The target was an RNA polymerase sigma-70 factor of the ECF subfamily from Sphingomonadaceae, possibly just one domain of it. Sigma factors direct bacterial RNA polymerase to promoters.

Target sequence: MLETCSDSAINAENRPSSCGDEAGETKRRLVRTELAYCYQRYRSMATRRLRDEIMADDAMQTFALKALEHFEQLRDAEAVQAWLRRLFEATLIDLGTRCQRDVASGRPNAAEL

The site was helical. One stretch presented the charged E25, R28, R29 and R32, followed by T33, L35, A36, Y39 and Q40. Another contributed Q61, A64, L65, L68 and E69. The binder was a 117-residue nanobody, numbered sequentially along its chain rather than by an antibody scheme.

Starting nanobody: QVQLQESGGGLVQAGGSLRLSCAASGSISGFNDMGWYRQAPGKQRELVAVILPGFKIYADSVKGRFTISRDNAKNTVYLQMDSLRPEDTAVYYCNADSPSRGDEEYWGQGTQVTVSS

Modelled complex:
């Protein structure tokens, strides 16, 4: 039990309390599993886009963390790949923008290899 | 059936260090996904760190201060916590998951970490 609790789940088990239901637990594990399978491919994509392995690793950390924190937004198992792709793209855009040193200099990250 | 037991928690002053251990009753080489979560009183459980095949993920609040690792020979997962802050005070839970082990997820009972100013 670590599901959306009806009444006593917060005090009945030694597991961390969660209001996730059976579908939520399934989503969390599905996202985690899919991340493990696709991580290296996305990391390669991030490295090509950012042209900086340190920034790519930072982007992958942010992407994976968001996926594991927001898994309940996944509609169903068939959508996991598309959902992760959208999250990945959004993460790259956000981190590229927030890297003020690279963005403020007017150089893409690849110019700093 | 695997059982996870955390240890290494305790009281420590801000700036100090602790190393949490999570001992499994069986081999952890078959677990793909292992990690640490924490829950402070009145708050929801939050991810601290996860180790997956080929990479590690850390919550933003602990990056650069915490390090997750695993030692399959000892069937143990570790969380090295450095530069501890009062906001790190929580019960820390170990978690493990693997499709190849009957598609079951396991949680430890938790260990208290208290960081005083």
């Amino acid at each position: 039990m670590l599901e959306t609790c009806s009444d006593s789940a917060i005090n009945a088990e030694n597991r961390p309390s969660s209001c996730g239901d059976e579908a939520g637990e399934t989503k969390r594990r599905l996202v985690r599993t899919e991340l493990a399978y696709c991580y290296q491919r996305y990391r390669s994509m991030a490295t090509r886009r950012l042209r900086d392995e340190i920034m790519a690793d930072d982007a992958m950390q942010t992407f994976a963390l968001k996926a594991l924190e927001h898994f309940e937004q996944l509609r169903d198992a068939e959508a996991v790949q598309a959902w992760l792709r959208r999250l990945f793209e959004a993460t790259l855009i956000d981190l590229g923008t927030r890297c003020q040193r690279d963005v403020a200099s007017g150089r893409p990250n690849a110019a700093e290899l | 059936q695997v059982q996870l037991q955390e240890s290494g928690g305790g009281l420590v002053q801000a700036g100090g260090s602790l190393r949490l251990s999570c001992a499994a009753s069986g081999s952890i080489s078959g677990f793909n996904d292992m990690g640490w979560y924490r829950q402070a009183p009145g708050k929801q459980r939050e991810l601290v760190a996860v180790i997956l095949p080929g990479f590690k993920i850390y919550a933003d609040s602990v990056k650069g201060r915490f390090t997750i690792s695993r030692d399959n020979a000892k069937n143990t997962v570790y969380l090295q916590m450095d530069s501890l802050r009062p906001e790190d005070t929580a019960v820390y839970y170990c978690n493990a998951d693997s499709p190849s082990r009957g598609d079951e997820e396991y949680w430890g009972q938790g260990t208290q970490v208290t960081v005083s100013s």

Every structure and every statement about binding here came from computation, not experiment. Each variant was built on the best design so far, called the parent, and compared with it. Substitutions always refer to the nanobody.

The first variant was F55M/D97I. F55 in CDR2 had rested against the target's L35 and Y39, while D97 in CDR3 had formed salt bridges with R29 and R32. Predicted binding was improved, and this became the parent. M55 lay against the target's Y39, M60 and A64, I97 against both arginines, and the binder's L52 now reached L35 and A36. Arginine has a hydrocarbon stem as well as a charged tip, so nonpolar packing may have compensated for the lost salt bridges, though neither substitution was tested alone.

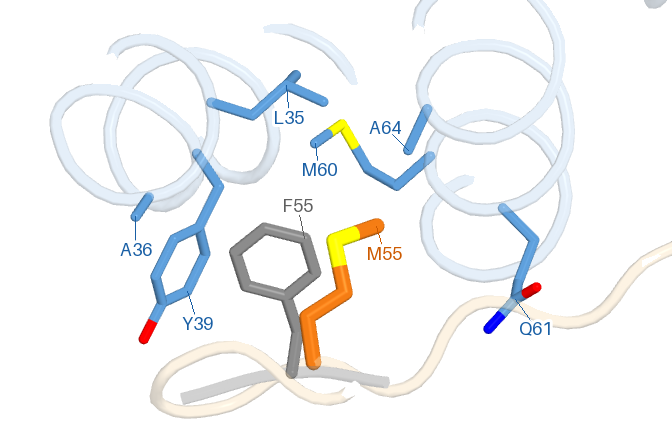
F55M is shown with target L35, Y39, M60 and A64, with the old side chain gray, the new one orange and target residues blue. These views use one predicted model apiece and draw its polar contacts as dashes; a bond that most other predictions lack is treated as absent in the text.

In D33Y/Y58R/G102S, D33 of CDR1 had been paired with the target's R32, Y58 had grazed Q61 and L65, and G102 had grazed R29. The variant came out far behind in the prediction. Y33 leaned on the target's R32 and L68, while R58 and S102 contributed little contact. Losing the charge pair was a likely cost.

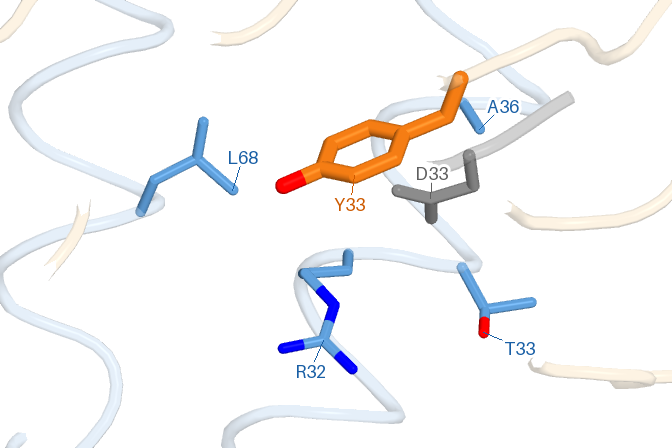
D33Y is shown with target R32, T33, A36 and L68.

Next came G35R/V50L/G54N. G35 had sat at the edge of the target's R32, V50 had packed against R32 and L68, and the backbone of G54 had hydrogen-bonded to Y39. The combination was predicted to be very harmful. No reliable complex was modelled, so there were no new contacts to inspect. All three side chains grew, suggesting crowding, and R35 would have brought positive charge near R32.

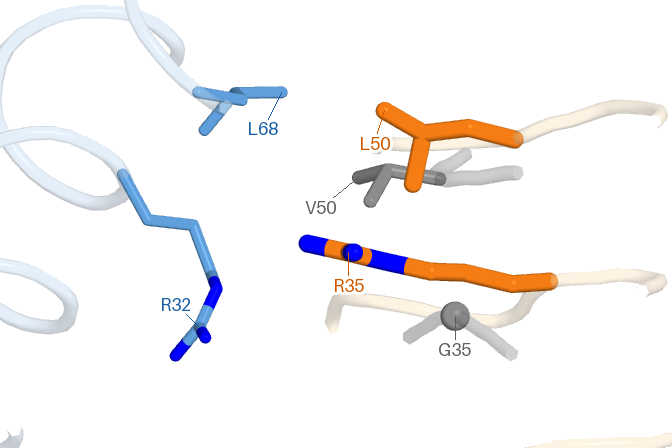
V50L and G35R are shown with target R32 and L68.

M34E/P53Y/Y58S/I97W replaced M34, which had brushed the target's R32; P53, whose backbone had bonded to Y39; the lightly engaged Y58; and I97, which had lain on R29 and R32. Predicted binding was reduced. E34 found no lasting partner, S58 stayed peripheral, Y53 met the target's A36, and W97 covered R32 and T33. The binder's Y37 and V50 lost contacts with R32, perhaps displaced by the bulky tryptophan.

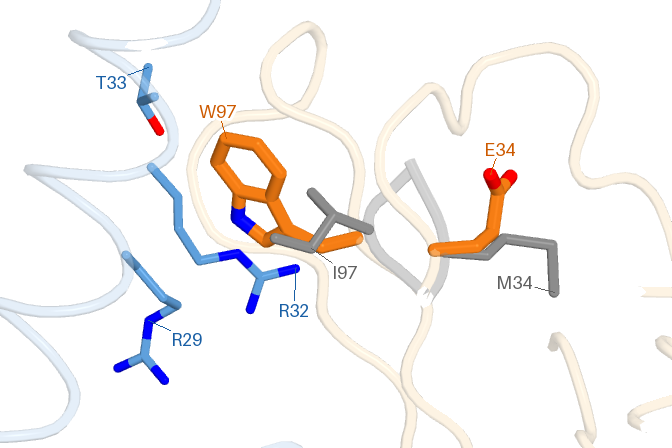
I97W and M34E are shown with target R29, R32 and T33, the old binder laid onto the new pose.

D33Q/K56Y/E104K altered the salt-bridge partner of the target's R32, a lysine whose backbone had bonded to Q61, and a glutamate that had skimmed R29. It came out behind in the prediction. Y56 kept the backbone bond, which needs no particular side chain, but Q33 made only glancing contact and K104 nothing steady. Removing two acids near the target's arginines probably weakened the attraction.

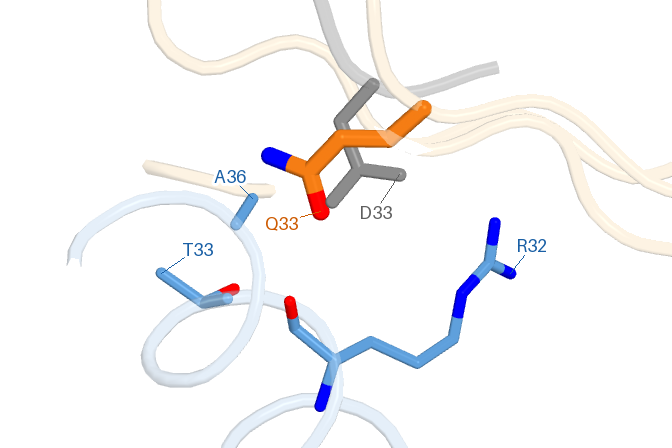
D33Q is shown with target R32, T33 and A36.

In P53Y/A59I/I97Y/E105Q, P53 had bonded to the target's Y39, A59 had grazed L65 and E69, and I97 had lain on R29 and R32. E105 had formed a salt bridge with R28, despite sitting near the like-charged E25. Predicted binding was greatly reduced. The pose shifted: Y53 met the target's A36, I59 met L65, Y97 hydrogen-bonded to T33 and the R29 backbone, and Q105 bonded to R32. These gains apparently did not repay the loss of the salt bridge and of the binder's V50 packing.

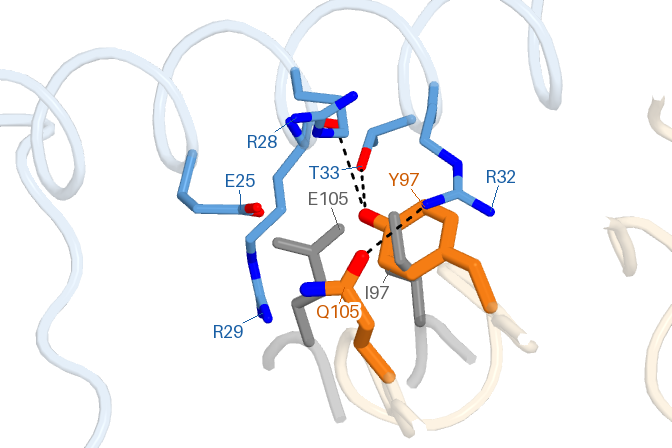
I97Y and E105Q are shown with target E25, R28, R29, R32 and T33.

D33Y/I97E/D103N changed the acid paired with the target's R32, the isoleucine on R29 and R32, and D103, which had touched T33 and bonded through its backbone to R29. This was predicted to be harmful. E97 formed a salt bridge with R32, Y33 hydrogen-bonded to it, and N103 kept the backbone bond. However, the binder's V50 and Y37 lost packing, suggesting that an acid near R32 was not enough if the surrounding fit loosened.

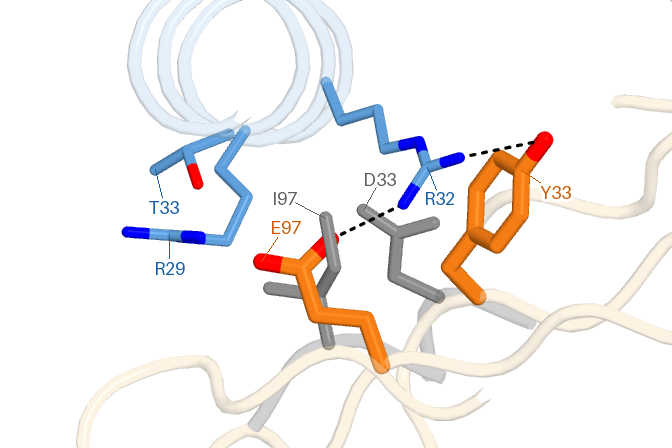
I97E and D33Y are shown with target R29, R32 and T33.

In M34A/L52Q/E105Y, M34 had only brushed the target's R32, L52 had rested on L35 and A36, and E105 had sat between an attractive R28 and a repulsive E25. The variant came out ahead in the prediction and became the parent. A34 remained marginal, while Q52 hydrogen-bonded to the target backbone at R32 and A36. Y105 bonded to E25 and R28 and lay against E25 and R29, and the binder's W107 also engaged E25. The new hydrogen bonds and relief of repulsion could both have helped.

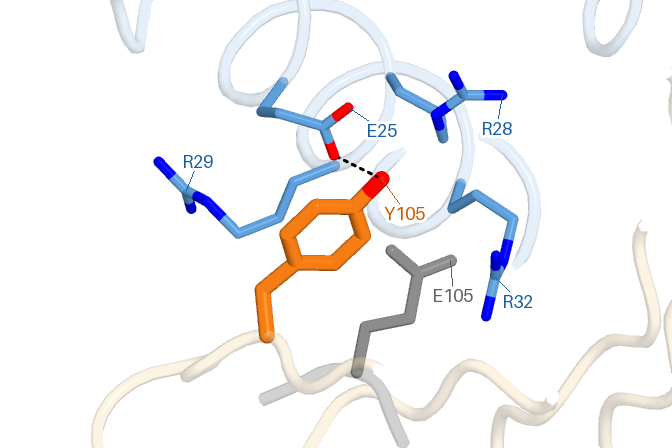
E105Y is shown with target E25, R28, R29 and R32.

M55Y/N95D/D103H/Y105E followed. M55 had lain on the target's Y39, N95 had hydrogen-bonded to R32, D103 had by now only skimmed R29 and T33, and Y105 had bonded to E25 and R28. The set was predicted to be helpful and was carried forward as the parent. In a shifted pose, Y55 stayed on Y39, D95 formed a salt bridge with R32, H103 rested on T33, and the restored E105 paired with R28. The binder's framework R45 paired with E25, though it also lay near R28. Better charge matching was a plausible explanation, but no single substitution could take the credit.

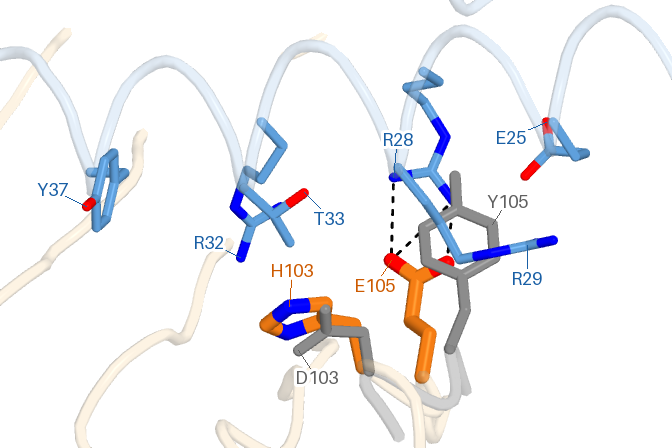
Y105E and D103H are shown with target E25, R28, R29, R32, T33 and Y37.

D95N/E105R replaced the acids paired with the target's R32 and R28, respectively. Predicted binding fell sharply, and the complex could not be modelled with confidence. Earlier parents had carried N95, so the likelier cause was R105, a positive charge facing R28 and R29.

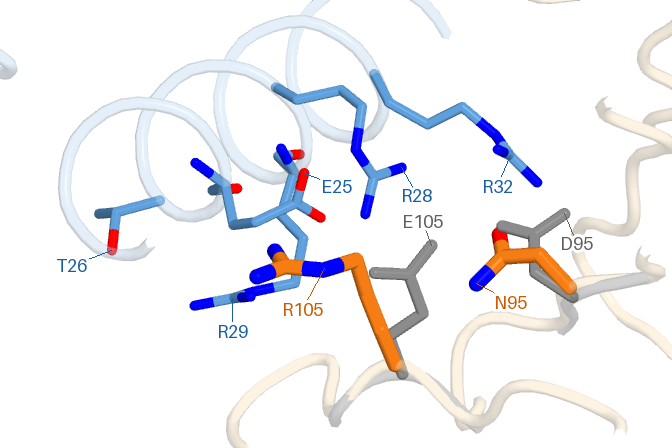
E105R and D95N are shown with target E25, R28, R29 and R32, the variant laid onto the parent's pose.

In Y55W/I97M, Y55 had packed against the target's Y39, and I97 against R32 and T33. The pair was predicted to be harmless, with no clear gain, and the parent was retained. W55 covered L35 and Y39, and M97 lay along R29 and R32, although the binder's Q52 lost its bond to the R32 backbone. Both positions seemed to accept another sizeable hydrophobic side chain.

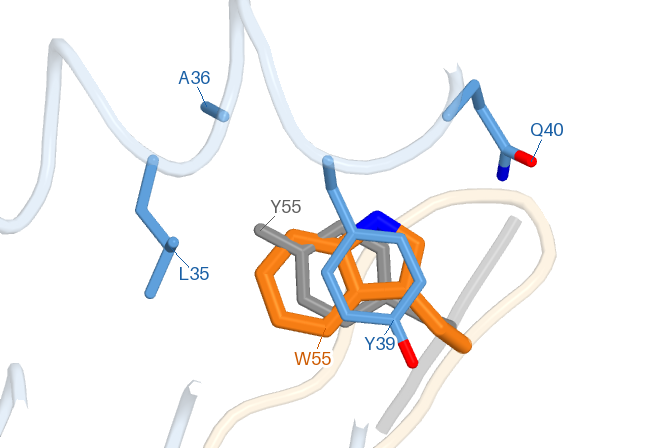
Y55W is shown with target L35, A36, Y39 and Q40.

Y55P/I57L/A59Y changed the tyrosine on the target's Y39, the peripheral A59, and I57, which had nestled among Q61, A64, L65 and L68. It came out far behind in the prediction. The pose moved, leaving L57 on A64 alone, while P55 still met Y39 and Y59 stayed marginal. Leucine branches differently from isoleucine and may have fitted poorly, though proline could also have distorted CDR2.

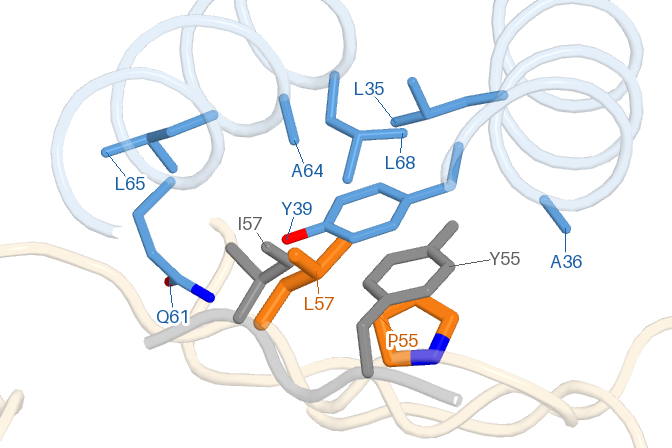
I57L and Y55P are shown with target Y39, Q61, A64, L65 and L68.

In D33V/Q52H/Y55N/A59L, D33 had paired with the target's R32, Q52 had bonded to the R32 backbone and touched A36, Y55 had lain on Y39, and A59 had grazed L65 and E69. Predicted binding was reduced. In an altered pose, V33 and L59 made only slight contact, H52 rested on L35 and A36, and N55 stayed on Y39. Losing both the salt bridge and the backbone bond at R32 probably mattered.

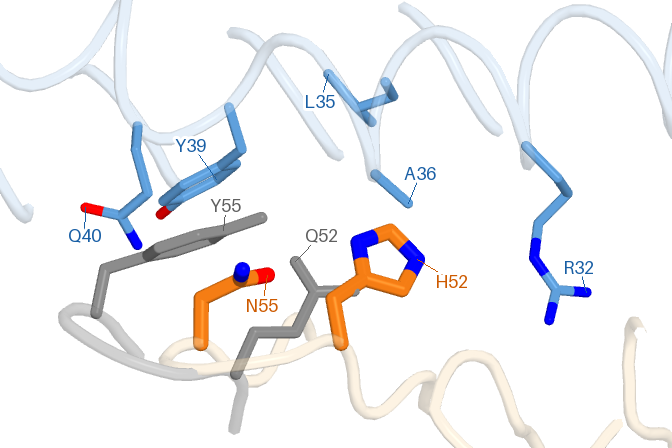
Q52H and Y55N are shown with target R32, L35, A36 and Y39.

Q52I/D95N/S100D replaced the glutamine bonded to the target's R32 backbone, an acid paired with that arginine's side chain, and a serine with no stable contact. This was predicted to be harmful. I52 packed against A36 and Y39, N95 offered R32 a neutral hydrogen bond, and D100 remained unengaged. Polar anchoring of R32 again seemed to suffer, and an extra acid without a partner did not make up for it.

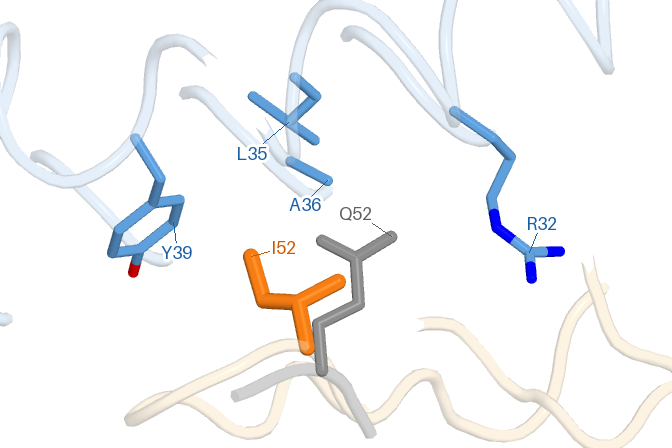
Q52I is shown with target R32, L35, A36 and Y39.

In G35K/A59L/I97V/H103S, G35 had bordered the target's R32, A59 had skimmed L65 and E69, I97 had covered R32 and T33, and H103 had touched T33. Predicted binding was severely reduced. No dependable pose emerged, leaving the cause uncertain, but K35, like the earlier R35, would have put bulk and positive charge beside R32.

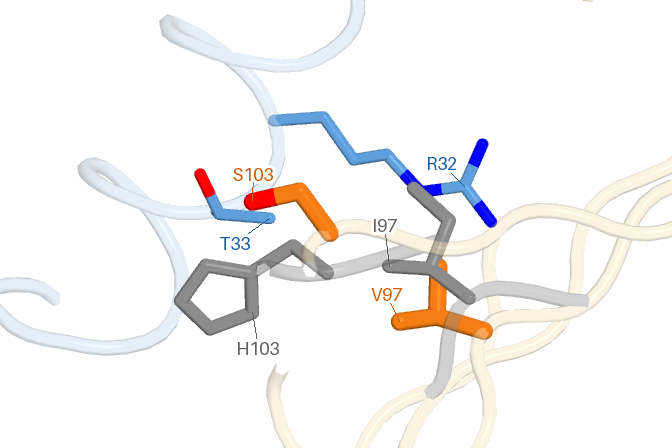
H103S and I97V are shown with target R32 and T33, the variant laid onto the parent's pose.

D33N/Y55R/D95Y replaced both aspartates paired with the target's R32, along with the tyrosine on Y39. The variant came out far behind in the prediction, with no trustworthy placement on the target. Stripping R32 of its acidic partners while adding a positive charge was the likely problem.

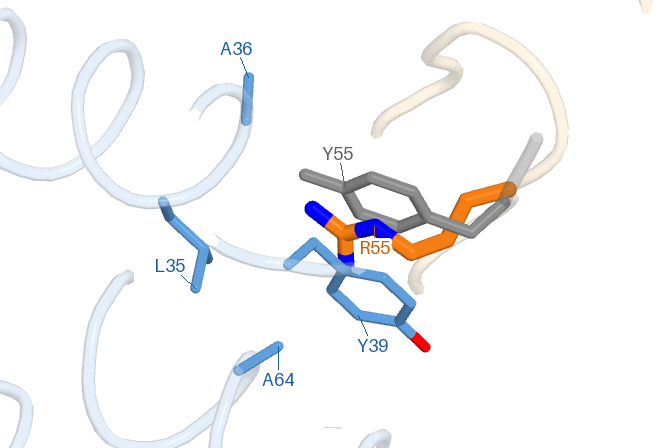
Y55R is shown with target L35, A36, Y39 and A64, the variant laid onto the parent's pose.

In K56N/I57Y, the backbone of K56 had bonded to the target's Q61, and I57 had packed among Q61, A64, L65 and L68. The pair was predicted to be strongly harmful. The nanobody shifted, N56 only grazed Q61, and Y57 retained just A64. As with leucine, the replacement at 57 apparently could not reproduce isoleucine's fit.

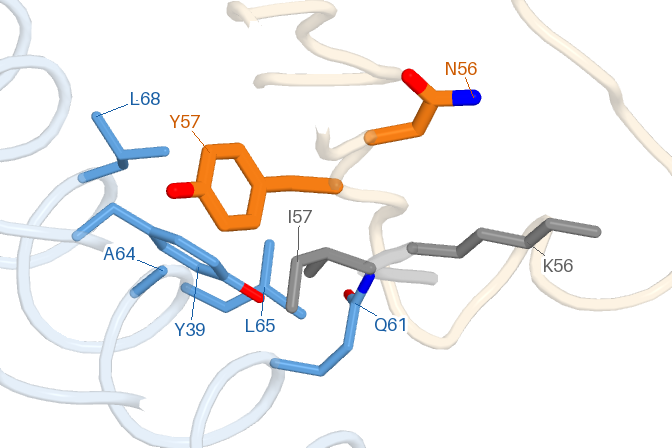
I57Y and K56N are shown with target Q61, A64, L65 and L68.

G35D/D95Y changed the glycine beside the target's R32 and an aspartate paired with it. Predicted binding was greatly reduced. D35 formed its own salt bridge with R32 and Y95 lay against R28, but the binder's Y37 lost its bond to R32 and R45 its pairing with E25. Even a suitable charge at 35 did not rescue the design, perhaps because the added bulk at these positions disturbed their neighbours.

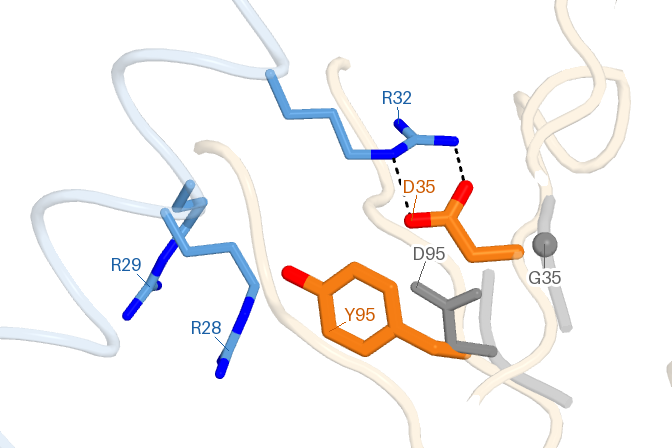
D95Y and G35D are shown with target R28, R29 and R32.

The best design overall was the ninth variant, which carried M34A/L52Q/F55Y/N95D/D97I/D103H relative to the start. It came out far ahead of the starting nanobody in the prediction, with a confidently modelled interface.

Final nanobody: QVQLQESGGGLVQAGGSLRLSCAASGSISGFNDAGWYRQAPGKQRELVAVIQPGYKIYADSVKGRFTISRDNAKNTVYLQMDSLRPEDTAVYYCDAISPSRGHEEYWGQGTQVTVSS

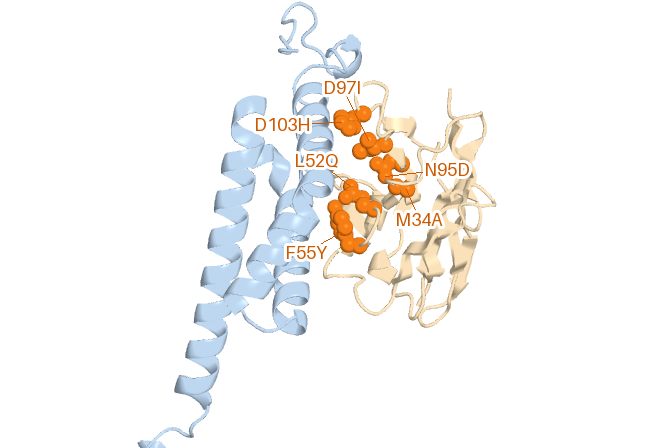
The whole final complex is shown with the target pale blue, the binder pale orange and side chains differing from the start as orange spheres.

The predictions favored a binder built around the target's R32, with aspartates at binder positions 33 and 95 pairing with its charge, Y37 hydrogen-bonding to it, and Q52 reaching its backbone. V50 and an isoleucine or methionine at 97 supplied the nonpolar packing around it. Nearby, the binder's E105 paired with the target's R28 and its R45 with E25, although tyrosine had also served at 105. Across the rest of the site, the predictions favored a large hydrophobic or aromatic residue at 55 against the target's Y39, isoleucine at 57 against Q61, A64, L65 and L68, and L47 against L68.

They disfavored variants that gave up D33 or I57, placed any of the tested side chains on G35, enlarged 95 to tyrosine, or pointed a positive charge at the target's arginines. Because substitutions always came in groups, these preferences were inferred from recurring patterns rather than isolated one by one.